Scientist: The target is Gar1, a component of the H/ACA RNA-protein complex, from Candidatus Methanomassiliicoccus intestinalis. Its sequence, possibly a single domain of the protein, is: MKFLGTVSKINYDGKLIVRGSFAPNPRDRIVDNRNKPVGQVGRVFGPVDSPYILVRPNGKGGMLSLIGKQVYIEEVTYNAKGKRRDRRN

The binder is a nanobody, and it starts as: QVQLVESGGGLVQAGGSLRLSCAASGSTGEILIMGWYRQAPGKQRELVATIDFEGDKHYADSVKGRFTISRDNAKNTVYLQMNSLKPEDTAVYYCRHEVLYGFDVLGYWGQGTQVTVSS

The two are predicted to dock like this:
């Protein structure tokens, strides 16, 4: 998993804003430091050298504990049974 | 839905100062970033300064140490204090807000204010 940034803000409707170290690709999946799903990249905005990322959360619950935590781009692998394969950009 | 009105531009001699203001009105979502851009004739619009919802400020290298961005959240107003002005600072200055609406971030521009720095 690749370090993306730190969760800066969580709105009451569960949207996260991450202070990024780089601009990720659209649809990149985001995980915490335990590789647990957090959400997906939505919009990238803000300064070019320190972008913000609007993140669509995967679900509800527990998200407020993420403020100040580091988040990562998920590295997705697939198995030989032909399940959908996701690759990092 | 959001209307941005800039003021404070004008003609000033090199070494002088100006203060730009930009007030937001209308129906707004959550304002995440306020900023100033500029465009000189024949050039692309370029970032000058931003201030975000955490109070973090960013400046173009060409203005660091001379320009200061600030805001008044009660008035939904962003300011640009421009000191030690140079002829190269001559441009139309545009206010921009980036606003959260649902799962989107929308940008709004003011109409611009002219800054002219003479030698």
């Amino acid at each position: 998993m690749k370090f993306l940034g730190t969760v800066s803000k969580i709105n009451y409707d569960g949207k996260l804003i991450v202070r990024g170290s780089f601009a990720p690709n659209p649809r990149d999946r985001i995980v915490d430091n335990r590789n647990k799903p957090v959400g997906q990249v939505g919009r990238v905005f803000g300064p070019v050298d320190s972008p913000y990322i609007l993140v669509r959360p995967n679900g509800k619950g527990g998200m407020l504990s993420l403020i100040g935590k580091q988040v990562y781009i998920e590295e997705v692998t697939y198995n030989a049974k032909g399940k959908r394969r996701d690759r990092r950009n | 839905q959001v209307q941005l009105v800039e003021s404070g531009g004008g003609l000033v001699q090199a070494g002088g100062s100006l203060r730009l203001s930009c007030a937001a009105s209308g129906s707004t979502g959550e304002i995440l970033i306020m900023g100033w851009y500029r465009q000189a004739p024949g050039k692309q619009r370029e970032l000058v300064a931003t201030i975000d919802f955490e109070g973090d400020k960013h400046y173009a290298d060409s203005v660091k140490g001379r320009f200061t961005i600030s805001r008044d959240n009660a008035k939904n107003t962003v300011y640009l204090q421009m000191n030690s002005l140079k002829p190269e600072d001559t441009a139309v200055y545009y206010c921009r807000h980036e606003v959260l609406y649902g799962f989107d971030v929308l940008g709004y521009w003011g109409q611009g204010t002219q800054v002219t720095v003479s030698s």

Where on the target does it sit?

Colleague: On a face made mostly of strands. There the target offers the nonpolar or aromatic Ile17, Phe45, Tyr52 and Leu54, the positively charged Lys9, Lys15, Arg19, Arg43 and Arg56, and a loop that includes Gly46, Pro47, Asp49 and Ser50. All three of the nanobody's binding loops, the CDRs, touch this site. Numbering runs sequentially along each chain and follows no antibody scheme. Nothing here is measured in a lab: the structures are predicted, and each effect is judged from the modelled interface.

Scientist: Call the best design so far the reference, beginning with the starting sequence. What does Glu30Tyr in CDR1 do?

Colleague: That variant is less likely to bind, by the model. Glu30 forms a salt bridge with the target's Lys9 and a hydrogen bond to its Asn11. With tyrosine there is no reliable binding pose, so its contacts can't be described. Trading a negative charge for a bulky neutral ring presumably costs the pairing with the lysine. Glu30 stays.

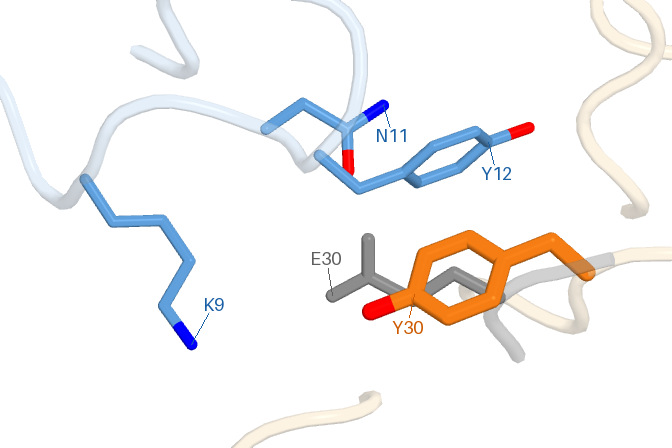
Glu30Tyr near the target's Lys9, Asn11 and Tyr12, with the old side chain in gray, the new one in orange and target residues in blue. Only one of the repeated predictions is pictured each time, with dashes for its possible hydrogen bonds; the text counts only contacts that most of the models share.

Scientist: How about Asp56Ser, in CDR2?

Colleague: It is predicted to be beneficial, and the variant becomes the reference. Asp56 makes a salt bridge with the target's Arg19, and serine holds the same arginine through a hydrogen bond. The binder's Asp52 already pairs with Arg19, so a second carboxylate may add little while repelling the first. A small neutral hydroxyl would keep a polar contact without that cost.

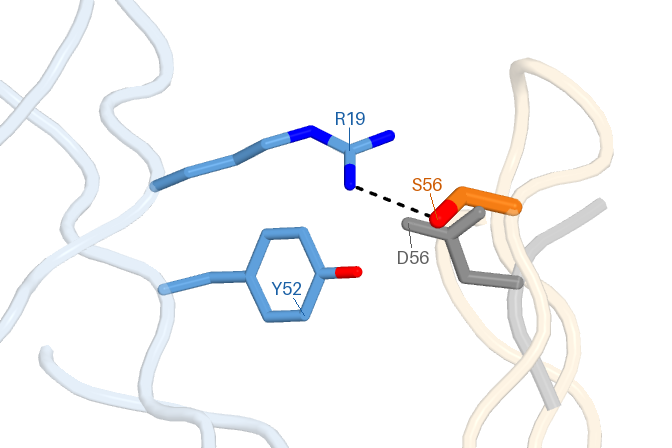
Asp56Ser beside Arg19 and Tyr52 of the target.

Scientist: And Leu100Val in CDR3?

Colleague: The modelled interaction gets weaker. Leu100 rests against the target's Lys15 and Leu54, whereas valine loses both and only grazes Asn11. Lysine has a long hydrocarbon stem that can serve as a packing surface, and valine, a carbon smaller than leucine, seems too short to reach it. The reference keeps leucine.

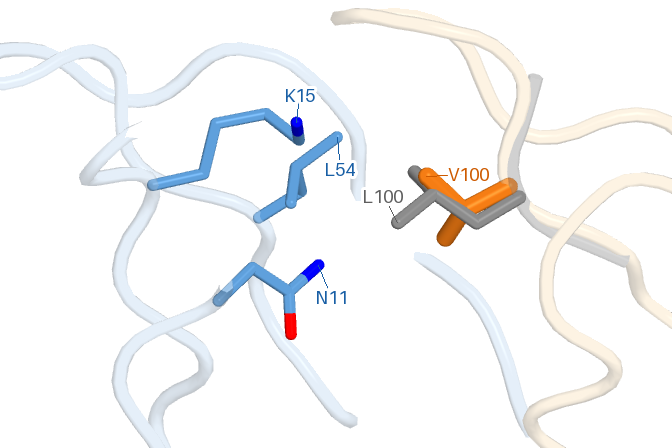
Leu100Val with the target's Asn11, Lys15 and Leu54.

Scientist: What happens with Ile33Tyr, in CDR1?

Colleague: It is expected to be a much weaker binder, so it is dropped. Ile33 nestles against the target's Phe45 and Tyr52, while the tyrosine variant can't be placed on the target with confidence. A likely reason is size: a compact branched side chain fits against those rings, and a long, rigid phenol may have no room.

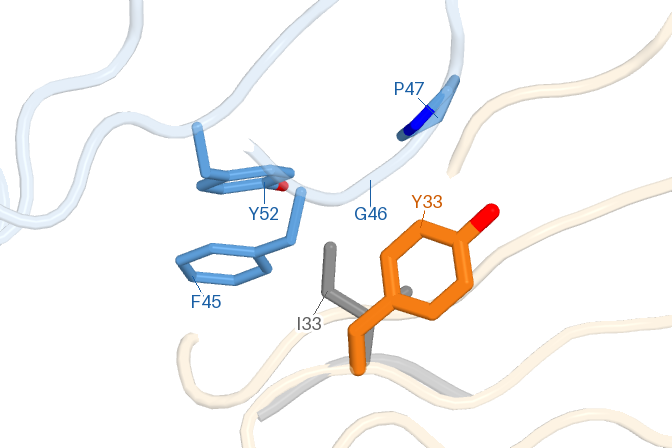
Ile33Tyr near target residues Phe45, Gly46, Pro47 and Tyr52.

Scientist: What about its neighbor, with Leu32His?

Colleague: That is predicted to be strongly deleterious. Leu32 lies on the target's Ile17 and Phe45, and histidine leaves the model without a dependable pose. Its ring has polar nitrogens that need hydrogen bond partners, which those greasy side chains can't supply, so the mismatch is probably chemical as well as one of shape. Leu32 is retained.

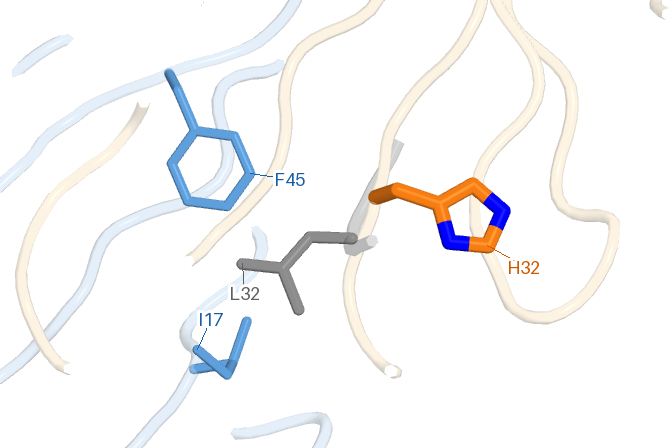
Leu32His alongside Ile17 and Phe45 of the target.

Scientist: How does Phe103Trp in CDR3 fare?

Colleague: By the model, it is more likely to bind. Phe103 leans on the target's Lys15 and Arg56. Tryptophan keeps both and extends to Pro57. Its broader, electron-rich ring system is well suited to lysine, arginine and proline side chains, and the extra coverage plausibly explains the gain. Trp103 joins Ser56 in the reference.

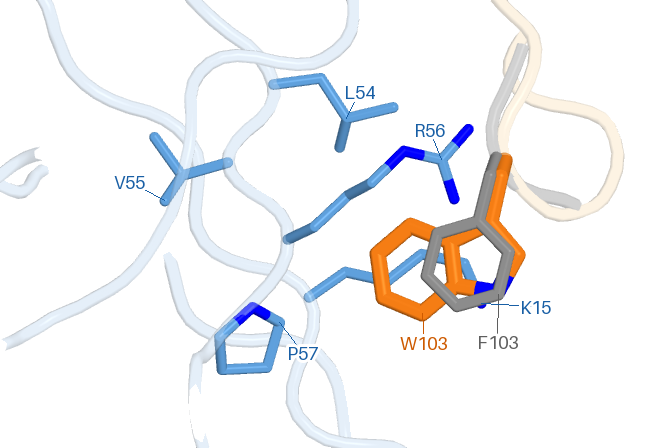
Phe103Trp with target residues Lys15, Leu54, Val55, Arg56 and Pro57.

Scientist: And Glu54Tyr, in CDR2?

Colleague: The modelled interaction gets stronger, and this substitution is carried forward too. In the starting design, Glu54 makes a hydrogen bond to the target's Ser8, but in the reference it only brushes Ser8 and Arg19. Tyrosine instead lies against the target's Lys9. My inference is that an underused charge gives way to useful packing. The same exchange goes the other way at position 30, where the glutamate has a salt bridge to lose.

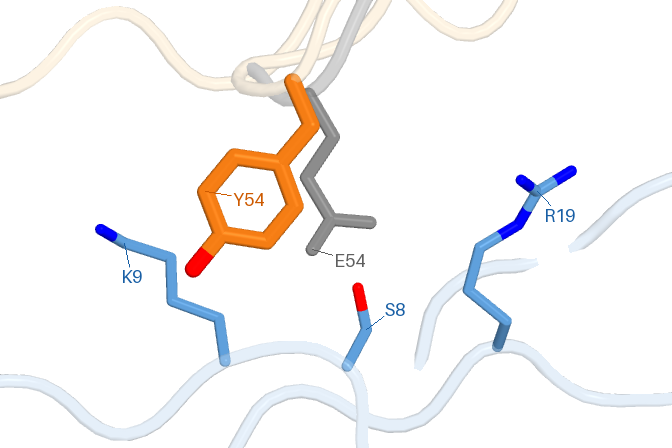
Glu54Tyr near the target's Ser8, Lys9 and Arg19.

Scientist: What is the effect of Val105Ile in CDR3?

Colleague: It is predicted to be neutral. Val105 sits against the target's Phe45, and isoleucine preserves that contact while also touching Arg43. Both are nonpolar and branch close to the backbone, so they probably do the same job. The added contact brings no clear benefit, and the reference keeps valine.

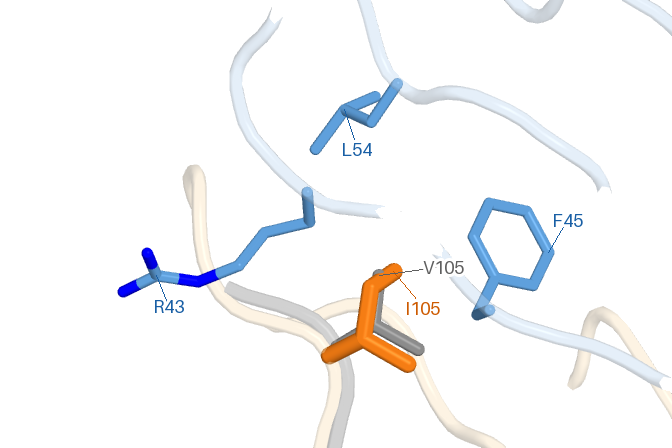
Val105Ile beside Arg43, Phe45 and Leu54 of the target.

Scientist: And Met34Lys, in CDR1?

Colleague: The variant is about as likely to bind as the reference, by the model. Neither methionine nor lysine has a lasting contact with the target, which fits the lack of change. This position commonly points into a nanobody's core, though, where a charge could harm folding in ways an interface prediction may miss. Met34 remains.

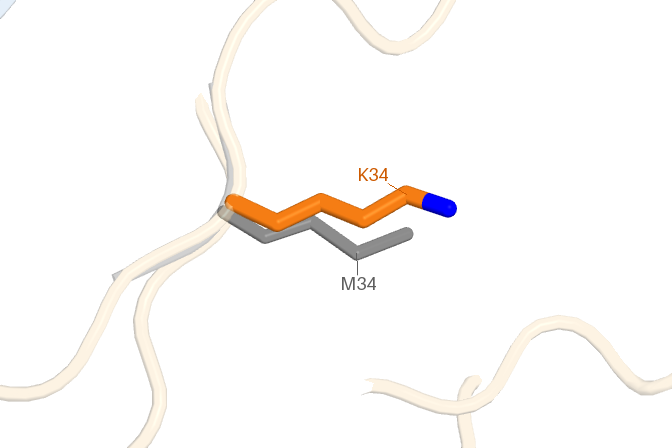
Met34Lys, with no target residue close enough to be drawn.

Scientist: What does Val105Ala do in CDR3?

Colleague: The modelled interaction gets much weaker, and valine stays. Alanine still touches the target's Phe45, and its backbone gains a hydrogen bond to Arg43, but contacts vanish elsewhere. The binder's Asp52 loses its salt bridge with Arg19, its His58 comes away from Ser50, and its Glu98 loses a hydrogen bond to the backbone of Gly46. Since isoleucine is tolerated, the bulk of a branched side chain may be what seats the nanobody so that those other contacts can form.

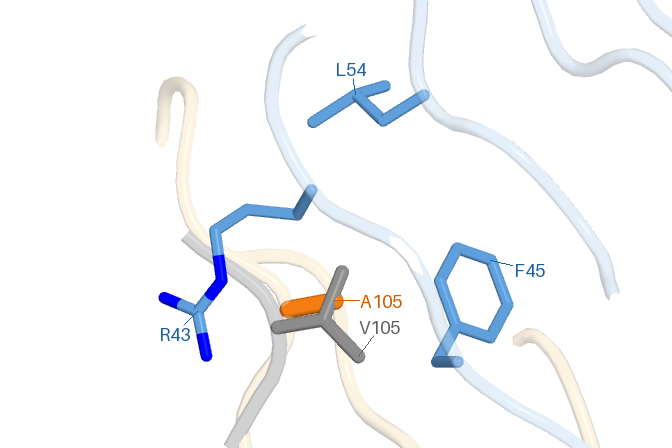
Val105Ala with the target's Arg43, Phe45 and Leu54.

Scientist: How about His58Tyr, in CDR2?

Colleague: Predicted binding is essentially unchanged. His58 lies against the target's Pro47 and Ser50 and makes a hydrogen bond to Asp49. Tyrosine, another ring that can donate a hydrogen bond, does all of that and also presses against Asp49. Meanwhile the binder's Ser56 loses its hydrogen bond to Arg19, so gain and loss may cancel. The substitution isn't adopted.

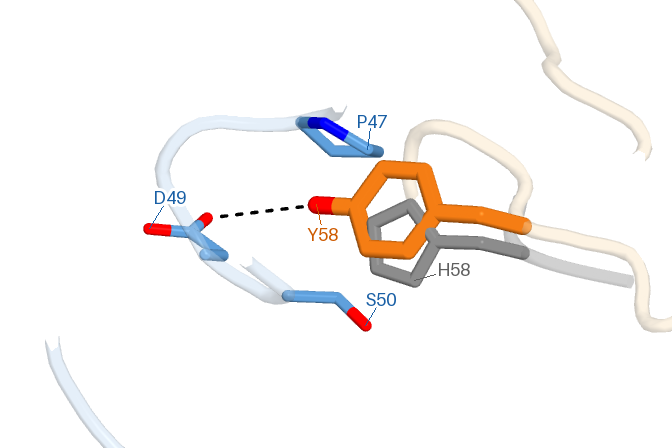
His58Tyr next to target residues Pro47, Asp49 and Ser50.

Scientist: And Tyr101Glu in CDR3?

Colleague: It is expected to bind about as well as the reference. Neither side chain engages the target consistently, so the new negative charge has no steady partner, even on this positive face. Elsewhere the binder's Val105 picks up the target's Leu54, and the binder's Tyr54 slips off Lys9, with no net effect. Tyr101 is kept.

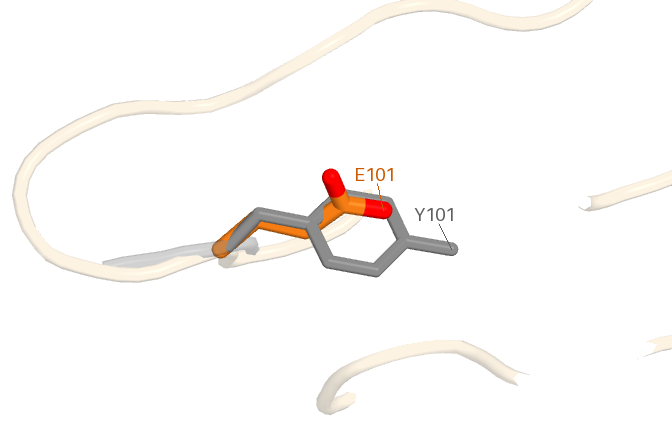
Tyr101Glu, which has no target residue near enough to show.

Scientist: What comes of His58Val in CDR2?

Colleague: That is predicted to be neutral as well. Valine gives up histidine's packing on the target's Pro47 and Ser50 and its hydrogen bond to Asp49, and makes only glancing contact with Arg19 and Ser50. The contacts alone don't explain why this costs nothing. Taken with the tyrosine variant, it suggests that position 58 contributes little despite touching the target. Histidine stays.

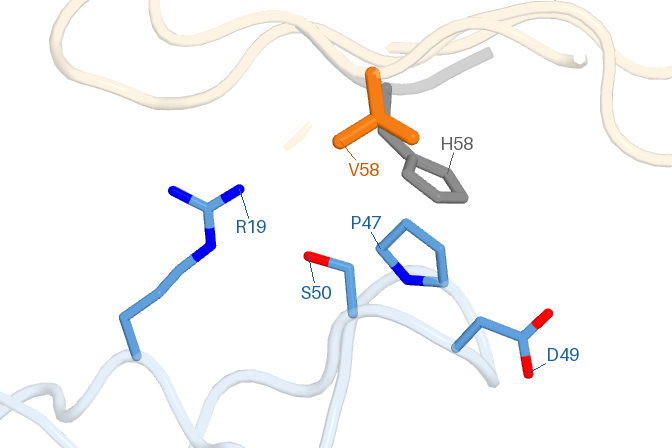
His58Val near Arg19, Pro47, Asp49 and Ser50 of the target.

Scientist: And Asp52Ile, in the same loop?

Colleague: By the model, it is far less likely to bind. The binder's Asp52 forms a salt bridge with the target's Arg19, and it both hydrogen bonds to the target's Tyr52 and packs against it. No trustworthy pose emerges with isoleucine. A hydrocarbon side chain can make neither polar interaction, and it would probably leave the arginine poorly compensated, especially with serine now at binder position 56. The reference holds on to Asp52.

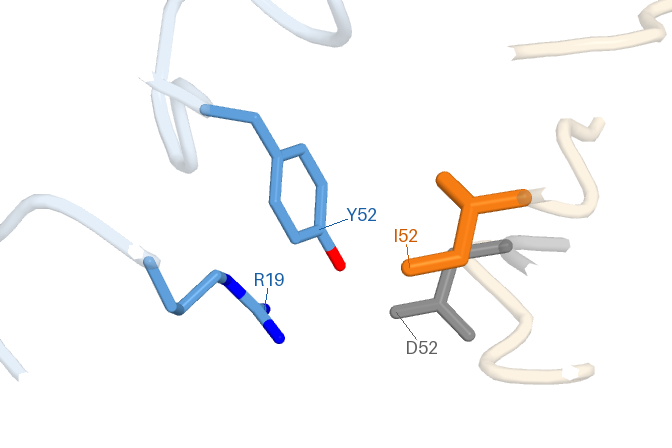
Asp52Ile beside the target's Arg19 and Tyr52.

Scientist: What about Leu106Val in CDR3?

Colleague: The modelled interaction stays about the same. Neither leucine nor valine is in regular contact with the target here, so shortening the side chain presumably removes nothing from the interface, unlike the same exchange at position 100. Leu106 is left in place.

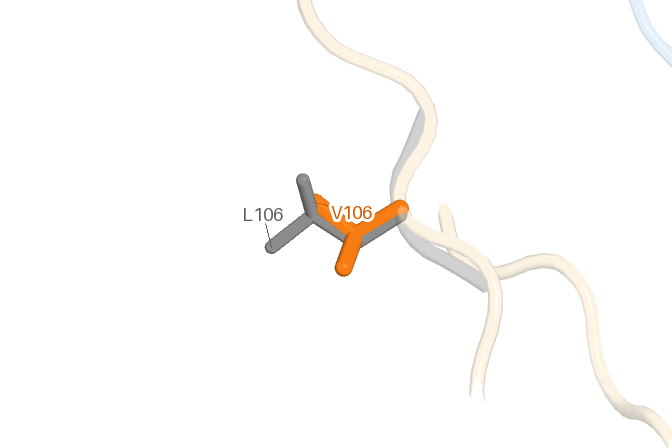
Leu106Val, with no target residue within drawing range.

Scientist: And Glu30Asp, in CDR1?

Colleague: It is expected to be a weaker binder. Aspartate keeps the charge but is shorter by a methylene group, and it hardly reaches the target's Lys9 and Asn11, where glutamate makes its salt bridge and hydrogen bond. The binder's Tyr54 also loses its packing on Lys9. Together with the tyrosine variant, this suggests that position 30 needs both charge and reach, so glutamate stays.

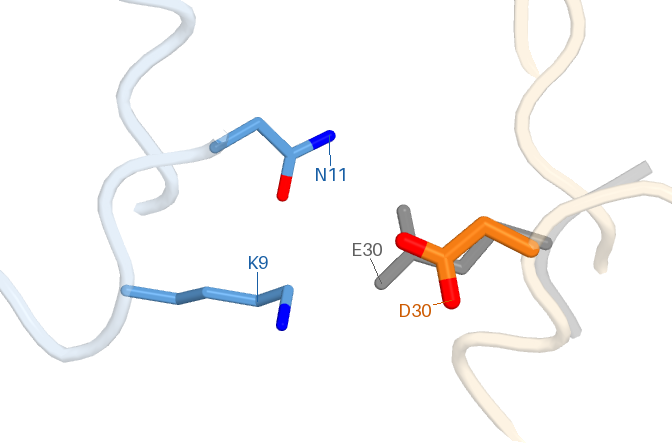
Glu30Asp with Lys9 and Asn11 of the target.

Scientist: Which design comes out best overall?

Colleague: The one with Glu54Tyr+Asp56Ser+Phe103Trp. It is much more likely to bind than the starting design, by the model, although its predicted interface is only moderately confident. Its sequence is: QVQLVESGGGLVQAGGSLRLSCAASGSTGEILIMGWYRQAPGKQRELVATIDFYGSKHYADSVKGRFTISRDNAKNTVYLQMNSLKPEDTAVYYCRHEVLYGWDVLGYWGQGTQVTVSS

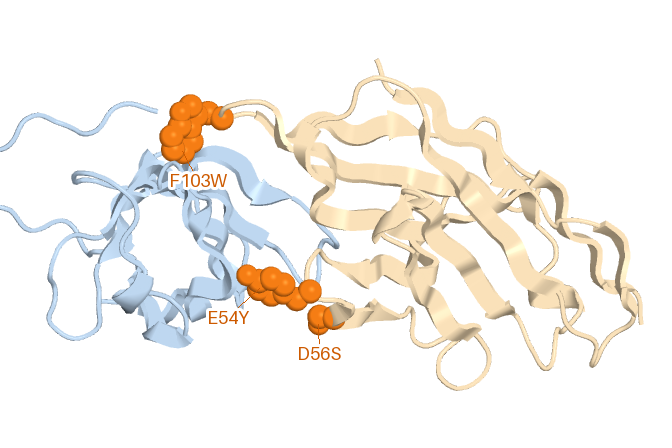
The whole final complex, with the target in pale blue, the binder in pale orange and the side chains that differ from the start as orange spheres.

Scientist: So what does this target want from a binder?

Colleague: The predictions favor well-fitted aliphatic side chains on its nonpolar patch: the binder's Leu32 on Ile17 and Phe45, Ile33 on Phe45 and Tyr52, Leu100 on Lys15 and Leu54, and valine or isoleucine at 105 on Phe45. They favor acids that reach their partners, namely the binder's Glu30 at Lys9 and Asp52 at Arg19, with a neutral serine at 56 in place of another acid. Large aromatics suit the stems of the target's basic residues, with the binder's Tyr54 on Lys9 and Trp103 on Lys15 and Arg56. The binder's Phe53 and Asp104 also contact the target, but no variant tests them.

Binder positions 34, 58, 101 and 106 make little predicted difference with the substitutions tried. What the predictions advise against is histidine at 32 or tyrosine at 33, shrinking the side chain at 100 or 105, shortening the acid at 30, and removing the charge at 30 or 52.